The target, a LytR/AlgR family response regulator transcription factor from Streptococcus: MTDAELQEAIDSVLLHAYHNLSQTVSESAFVFKNGHSHIQVPFADILYFETSPTIHKVVLTTKSGHMEFYGKVSDIAKADDRLYQSHRSFVVNPENIVEVDRTNGIVHFENGESCFFSKLKLRGLIDRIEGR

The starting binder, a nanobody: QVQLQESGGGLVQAGGSLRLSCAASGSIDGIFKLGWYRQAPGKLRELVAAILSDGKTSYADSVKGRFTISRDNAKNTVYLQMNSLKAEDTAVYYCNARVQDDDDAYSYWGQGTQVTVSS

Predicted complex (target, then binder):
Amino acid sequence: MTDAELQEAIDSVLLHAYHNLSQTVSESAFVFKNGHSHIQVPFADILYFETSPTIHKVVLTTKSGHMEFYGKVSDIAKADDRLYQSHRSFVVNPENIVEVDRTNGIVHFENGESCFFSKLKLRGLIDRIEGR
Amino acid sequence: QVQLQESGGGLVQAGGSLRLSCAASGSIDGIFKLGWYRQAPGKLRELVAAILSDGKTSYADSVKGRFTISRDNAKNTVYLQMNSLKAEDTAVYYCNARVQDDDDAYSYWGQGTQVTVSS
């Protein structure tokens, strides 16, 4: 096999792997259903969920904005193990975290949104960020 | 608890300017982030600009270069200077404060102020 033939074979394998990965990611969704709510959003758009001031509701913050629905953050964390409950009031998507401020207990996301993590959850949060 | 009082909204012609103000009062020592969000009819509420307690700022891409967030610590007031306004900036603007208290986190919202940009 010539060097040119080897390079073409390598390039073809990488392109195929990229397309397969891209299709898997593009089809990935977060789905949450309960007696009052049925939400479905692309997983990659999720930044975090937060307990709402309105009783029995959560606020989902996505790359495009906020939405509110019936639920609890602990149930959200159980519904999809890709999510991480960083705080009793917050469940984050580690894939979208751009910075962790360990001193102030703050998680930062790419669009300027931020939320909190508790000290007891820091190690697990870092593990999720590093293993994503 | 934190109370937020917004002011400065109104009707303005495209290309014009407005300055929004949000005065924070109450238990304000724990505020780590003050910011402005907006919601246009039929759209989700979105972040416009934020300023952290250390002075770092962030902006939505759609407003970078036109809007400036600042604060006056002596007055516990955050400002949003909005220049070169466009029709798509028409929305209800909400002030938001994020407060950290040991292991608890709280978010407080103002009542909203309407900004309408006319041609």

Residues are numbered sequentially along each chain, not by an antibody scheme. The site lies mostly on the target's strands. The binder's CDR1 and CDR3 loops meet a hydrophobic patch of target Phe90, Ile106 and Phe116, bordered by charged Glu50, Arg88 and Glu113, while its framework rests against target His66 and Glu113. All structures and effects on binding described here come from computer prediction, not from laboratory experiments. Each candidate edits the working design, the best binder so far.

## Candidate 1

Binder Arg98 hydrogen-bonds to target Tyr48 and forms a salt bridge with Glu50, Asp104 pairs with target Arg88, and Tyr106 has no steady contact. How do Arg98 to Trp, Asp104 to Glu and Tyr106 to Phe alter the interaction?

It is predicted to weaken, so the starting binder stays. No reliable pose emerges. Bulky tryptophan may fit poorly beside target Glu50, but no edit is tested alone.

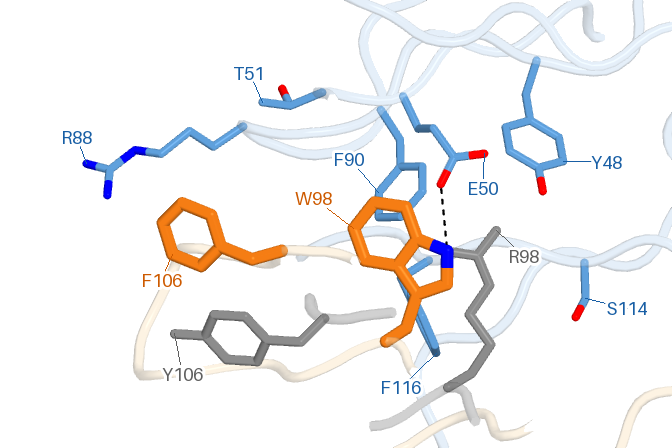
Arg98 to Trp and Tyr106 to Phe near target Tyr48, Glu50 and Phe116, with old side chains gray, new ones orange and target residues blue. Only one of the repeated predictions is pictured each time, with dashes for its possible hydrogen bonds; only those that persist from model to model count as bonds in the text.

## Candidate 2

Ser107 in CDR3 grazes target Glu50. If only Ser107 to Asn is changed, how does affinity compare?

Predicted affinity is roughly unchanged, and serine stays. Asparagine hydrogen-bonds to Glu50, perhaps gaining little over the bonds both groups could make with water.

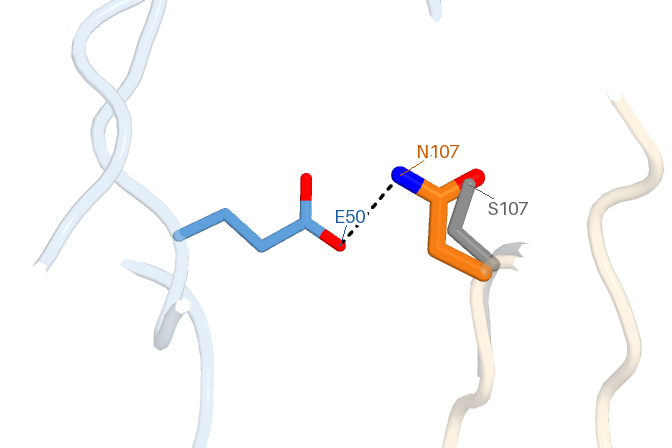
Ser107 to Asn beside target Glu50.

## Candidate 3

Ser58 in CDR2 lightly touches target Gly112. After Ser58 to Asp, how well does the nanobody bind?

Less well, the prediction suggests, and the edit is dropped. The binder's placement becomes uncertain. A negative charge may be unwelcome near the target's backbone carbonyls and Glu113.

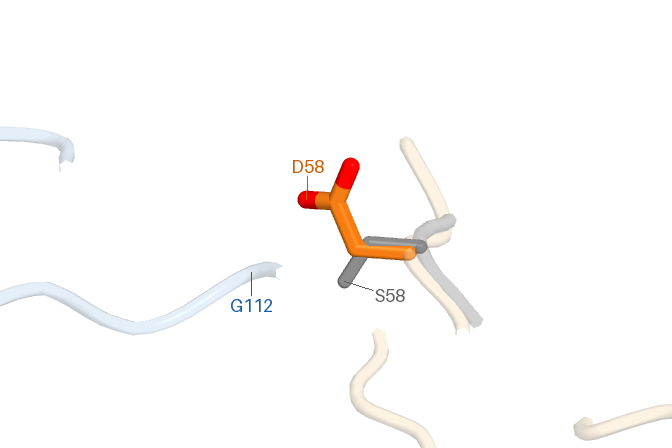
Ser58 to Asp beside target Gly112.

## Candidate 4

Binder Ile28 and Lys56 have no steady contacts, while Gln100 rests on target Phe116. What do Ile28 to Thr, Lys56 to Thr and Gln100 to Leu do to the interaction?

They leave the modelled interaction about the same, and none is kept. Neither threonine finds a partner and leucine still packs against Phe116, though small opposing effects could be hidden.

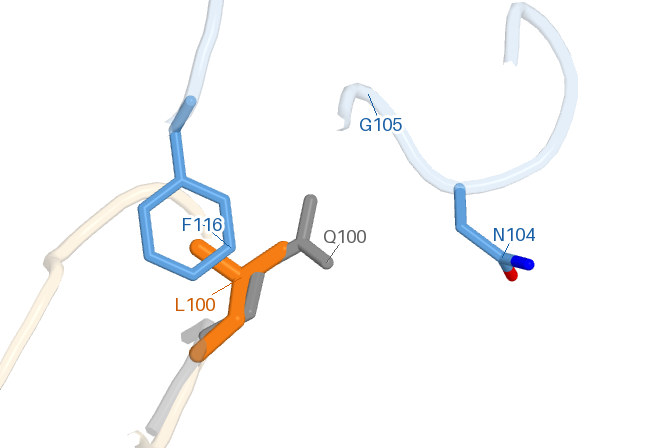
Gln100 to Leu near target Asn104, Gly105 and Phe116.

## Candidate 5

Phe32 in CDR1 lies against target Ile106 and Phe116, and Leu52 in CDR2 just reaches target His108. Would a version with Phe32 to Ile and Leu52 to Phe differ in affinity?

Its predicted affinity is higher, and it becomes the working design. Ile32 keeps the old contacts, Phe52 covers target Ile106, His108 and Ser114, and binder Arg98 now packs on target Phe116. The broader packing plausibly outweighs two drawbacks: binder Lys33 loses its salt bridge to target Glu113, and binder Asp54 approaches the like-charged target Asp101.

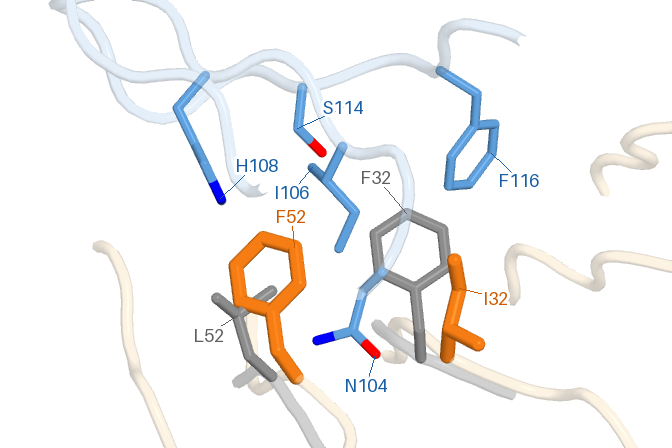
Phe32 to Ile and Leu52 to Phe near target Ile106, His108, Ser114 and Phe116.

## Candidate 6

Lys33 in CDR1 now hydrogen-bonds to target Ser114. How well does the design bind after Lys33 to Arg?

It is expected to bind less well, so lysine stays. Arginine keeps the bond, and binder Arg98 adds one to the backbone of target Ser114. These contacts do not explain the decline.

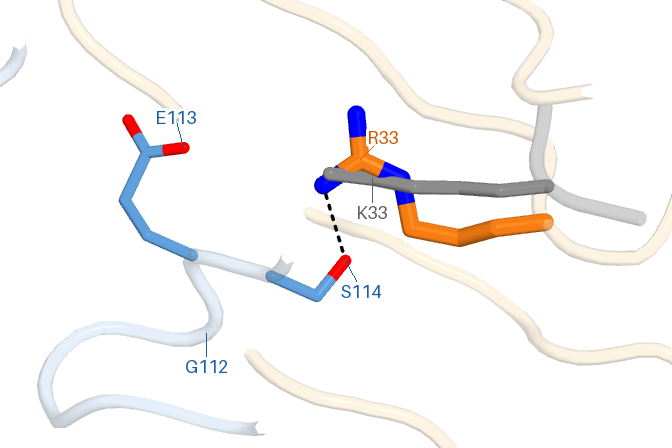
Lys33 to Arg near target Gly112, Glu113 and Ser114.

## Candidate 7

Binder Phe52 covers target Ile106, His108 and Ser114, Arg98 contacts target Tyr48, Glu50 and Phe116, and Asp104 pairs with target Arg88. How does the interaction respond to Phe52 to Ala, Arg98 to Lys and Asp104 to Asn?

The predicted interaction is greatly diminished, and the edits are discarded. No dependable pose is found. Removing both the ring and the negative charge may cost too much, though their shares are unknown.

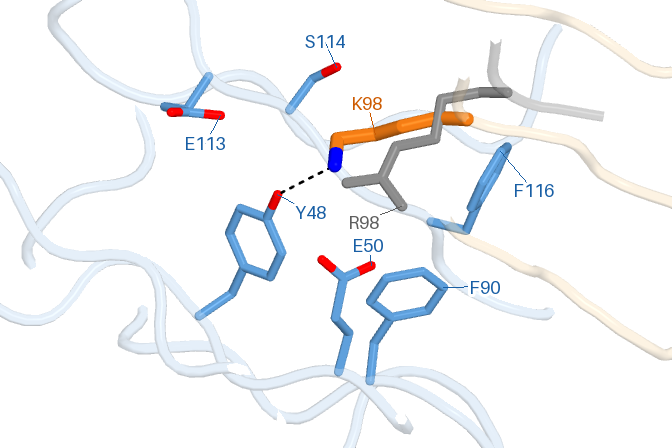
Arg98 to Lys near target Tyr48, Glu50 and Phe116.

## Candidate 8

Binder Lys33 bonds to target Ser114, while Tyr59 and Ser107 brush target Asn111 and Glu50, respectively. How does affinity compare with Lys33 to Thr, Tyr59 to Asp and Ser107 to Asn?

Computed affinity is much lower, and nothing is kept. The binder has no settled placement. Asn107 was tolerated earlier, so suspicion falls on the other edits, perhaps the added acid near an already acidic surface.

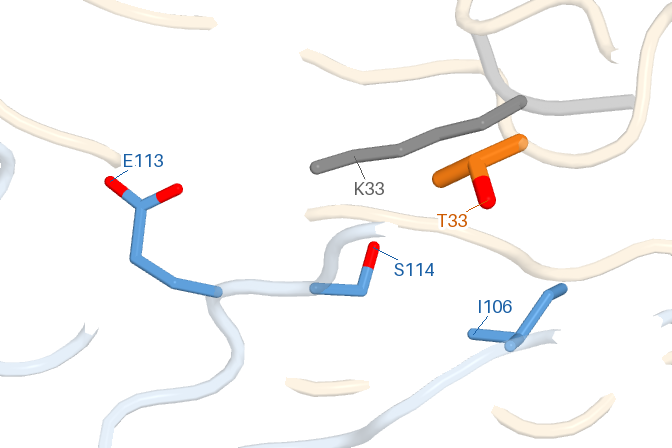
Lys33 to Thr near target Ile106, Glu113 and Ser114.

## Candidate 9

Binder Ser58 grazes target Gly112, and Asp103 in CDR3 makes a backbone hydrogen bond to target His87. After Ser58 to Gly and Asp103 to Leu, how well does it bind?

Far less well, by prediction, so both edits are dropped. The pose is unresolved. Glycine may loosen its strand, or leucine may suit the surroundings of target Arg88 less than an acid does.

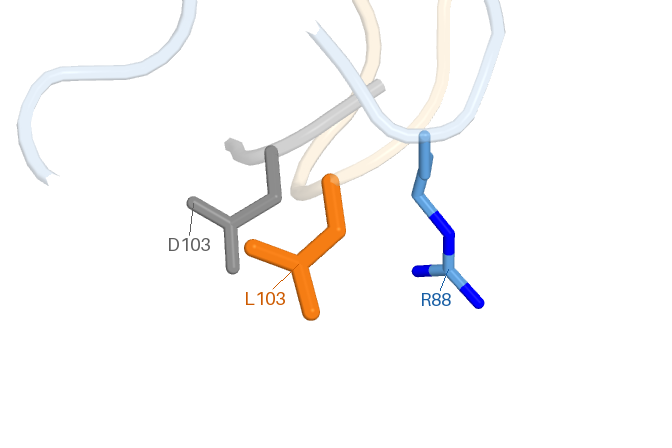
Asp103 to Leu beside target Arg88.

## Candidate 10

Binder Phe52 lies across target Ile106, His108 and Ser114, and Ala105 in CDR3 sits against target Phe90 and Phe116. How do Phe52 to Asn and Ala105 to Leu change the interaction?

It is predicted to weaken sharply, and the working design stands. No convincing complex forms. Asparagine gives up aromatic packing, and leucine may overfill the space alanine occupies; either could be responsible.

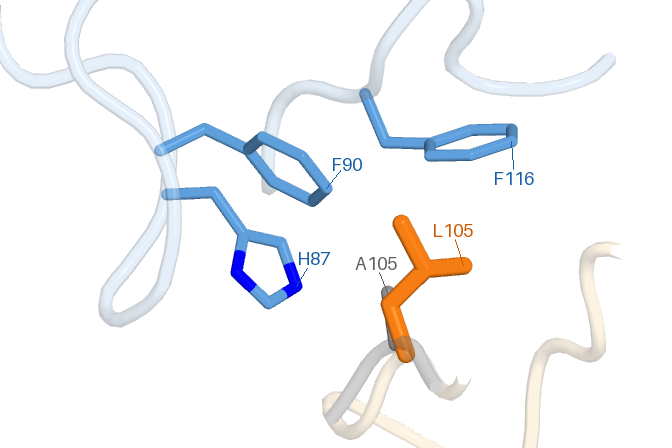
Ala105 to Leu near target His87, Phe90 and Phe116.

## Candidate 11

Lys56 in CDR2 now forms a salt bridge with target Glu99. What happens to affinity with Lys56 to Arg alone?

Predicted affinity rises, and the edit is carried forward. Arginine keeps the bridge and both hydrogen-bonds to and packs against target His108, while binder Ser58 settles onto target Gly112. Its broad, flat guanidinium group probably helps it reach both partners in this setting.

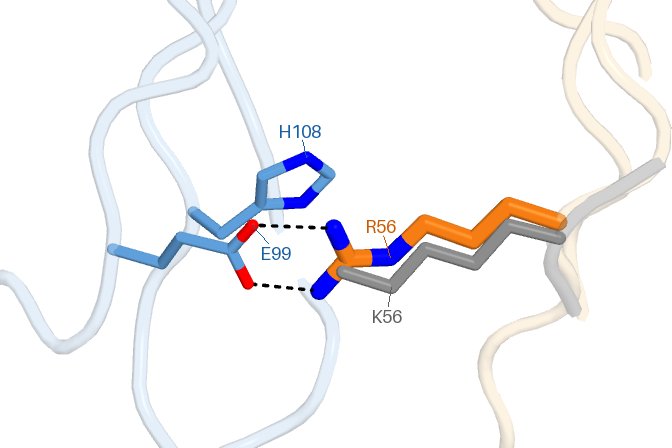
Lys56 to Arg near target Glu99 and His108.

## Candidate 12

Gln100 in CDR3 still rests on target Phe116. How well does the current design bind after Gln100 to Leu alone?

Better, according to the prediction, and leucine is kept. It packs on the same ring, and binder Asp103 regains its backbone bond to target His87. A nonpolar side chain likely suits Phe116; in candidate 4, the accompanying edits or different surroundings may have masked that benefit.

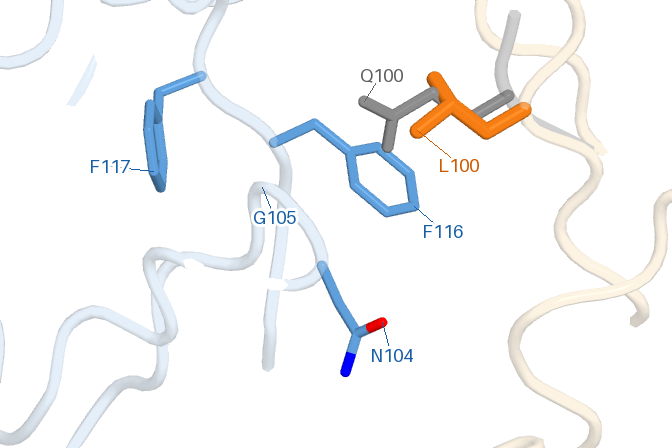
Gln100 to Leu near target Gly105, Phe116 and Phe117.

## Candidate 13

Binder Lys33 bonds to target Ser114, Phe52 covers target Ile106, His108 and Ser114, and Asp104 pairs with target Arg88. What effect do Lys33 to Ser, Phe52 to His and Asp104 to Lys have on the interaction?

The modelled interaction is much weaker, and none is retained. Ser33 has no steady partner, His52 holds only target His108, and Lys104 merely brushes target His87. Reduced packing and a reversed charge near target Arg88 are likely contributors.

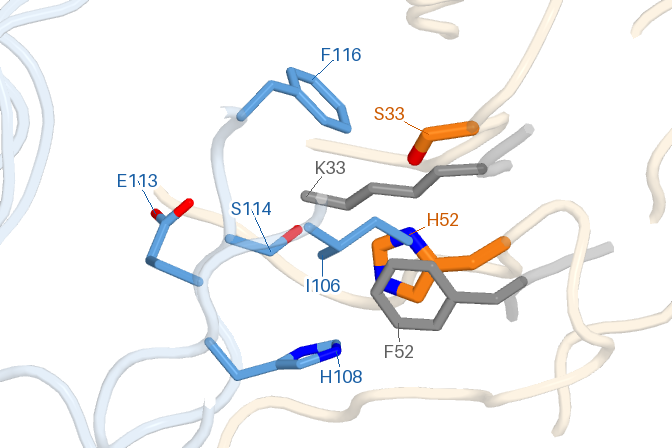
Phe52 to His and Lys33 to Ser near target Ile106, His108 and Ser114.

## Candidate 14

Ser53 in CDR2 has no steady contact, while Arg98 engages target Tyr48, Glu50 and Phe116. How would affinity compare with Ser53 to Ile and Arg98 to Lys?

It is predicted to be lower, so the pair is set aside. Ile53 grazes target Asn104, and Lys98 keeps Glu50 and Phe116 but loses Tyr48. Binder Tyr37 and Ala105 also stop packing on target Glu113 and Phe116, respectively, suggesting that this combination seats the binder less snugly.

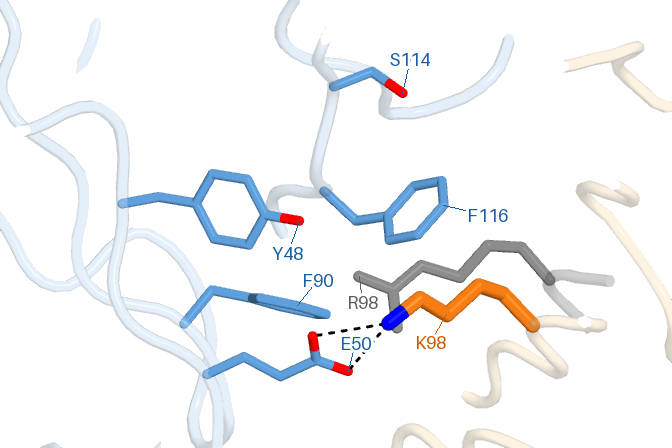
Arg98 to Lys near target Tyr48, Glu50 and Phe116.

## Candidate 15

Binder Ile32 lies against target Ile106 and Phe116, Lys33 bonds to target Ser114, and Arg98 retains its contacts with target Tyr48, Glu50 and Phe116. After Ile32 to Gln, Lys33 to Val and Arg98 to Lys, how well does it bind?

It is expected to bind better, and all three edits enter the working design. Gln32 and Lys98 pack only on target Phe116, Val33 lightly touches target Ile106 and Ser114, and binder Ser58 trades packing on target Gly112 for a hydrogen bond to its backbone. These mostly reduced contacts do not explain the gain, but they suggest that Arg98's polar links are dispensable here.

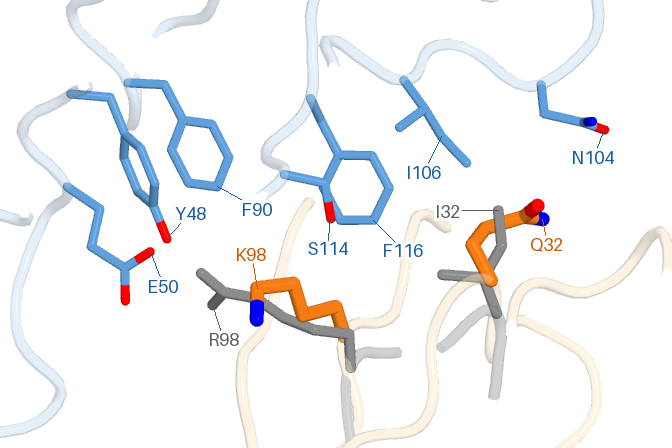
Arg98 to Lys and Ile32 to Gln near target Glu50, Ile106 and Phe116.

## Candidate 16

Binder Ser53 now brushes target Asn104, binder Asp101 has no steady partner, and Ser107 grazes target Glu50 and Pro53. How do Ser53 to Ile, Asp101 to Ile and Ser107 to Thr alter the interaction?

The predicted interaction is enhanced, and all three are kept. Ile53 packs against target Asn104, Thr107 hydrogen-bonds to target Glu50, and Ile101 remains free. Binder Gln32 also reaches target Ile106, and Leu100 reaches target Gly105. Closer packing overall may be the reason, since a bond to Glu50 did little in candidate 2.

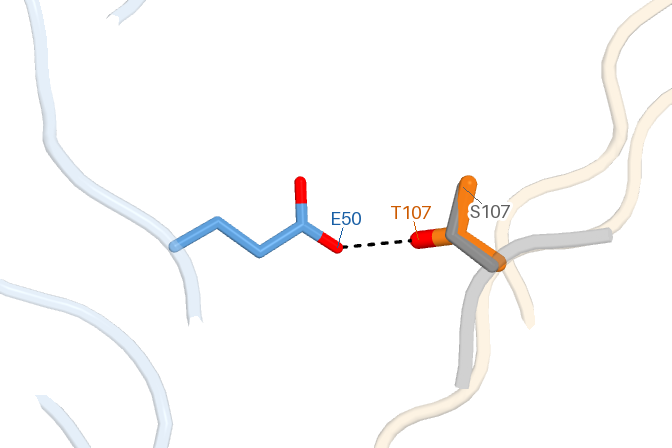
Ser107 to Thr beside target Glu50.

## Candidate 17

Binder Arg56 pairs with target Glu99 and lies against His108. With only Arg56 to Ile changed, how does affinity compare?

Predicted affinity is comparable, and arginine stays. Isoleucine has no steady contact, and binder Leu100 leaves target Gly105. Arginine's earlier advantage may matter less now that the rest of the interface has changed.

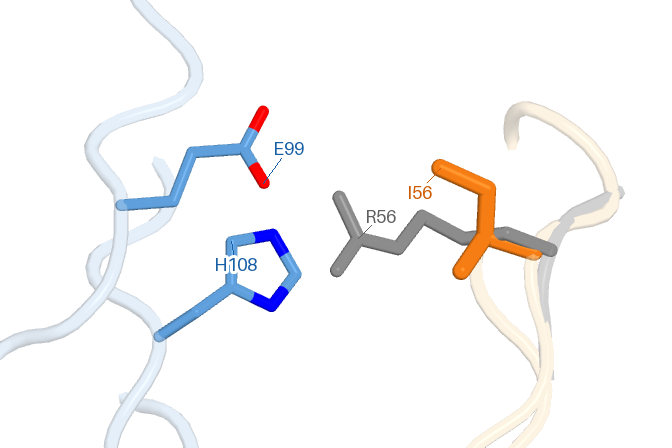
Arg56 to Ile near target Glu99 and His108.

## What the target wants

Candidate 16 is the best design overall, with a confidently modelled interface and far better predicted binding than the start.

Its sequence: QVQLQESGGGLVQAGGSLRLSCAASGSIDGIQVLGWYRQAPGKLRELVAAIFIDGRTSYADSVKGRFTISRDNAKNTVYLQMNSLKAEDTAVYYCNAKVLIDDDAYTYWGQGTQVTVSS

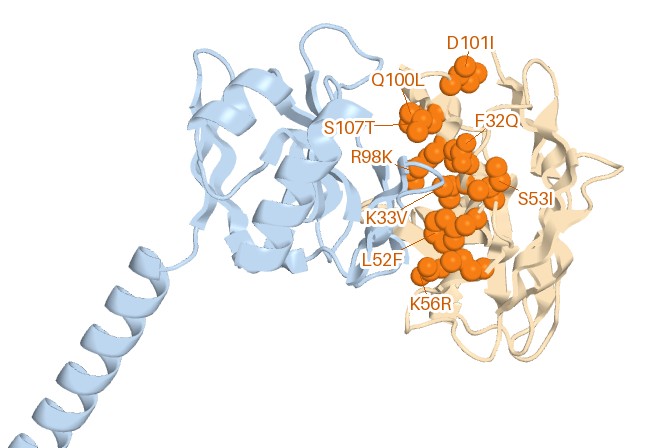
The final complex, with the target pale blue, the binder pale orange and side chains that differ from the start as orange spheres.

The predictions favor covering the target's hydrophobic patch. Binder Gln32, Lys98, Leu100 and small Ala105 gather around target Phe116, with nonpolar leucine preferred to glutamine at 100. Binder Phe52 spans target Ile106, His108 and Ser114, and Ile53 extends the packing to target Asn104.

Around this patch, the favored design keeps acidic Asp104 opposite target Arg88, Asp103's backbone bond to target His87, uncharged Ser58 by target Gly112 and Thr107 by target Glu50. Arg56 suits target Glu99 and His108 but appears replaceable by the end. The framework, never edited, holds the other side: binder Tyr37, Leu44, Arg45, Leu47 and Trp109 meet the target around Gly65, His66, Gly112 and Glu113.

The predictions argue most directly against aspartate at binder position 58 and arginine at 33. They also disfavor replacing Phe52 with smaller or polar residues, replacing Asp103 or Asp104, and enlarging Ala105, although those edits appear only in combinations. An added hydrogen bond is no guarantee of better predicted binding, and edits such as Lys98 and Ile53 need judging alongside their neighbors.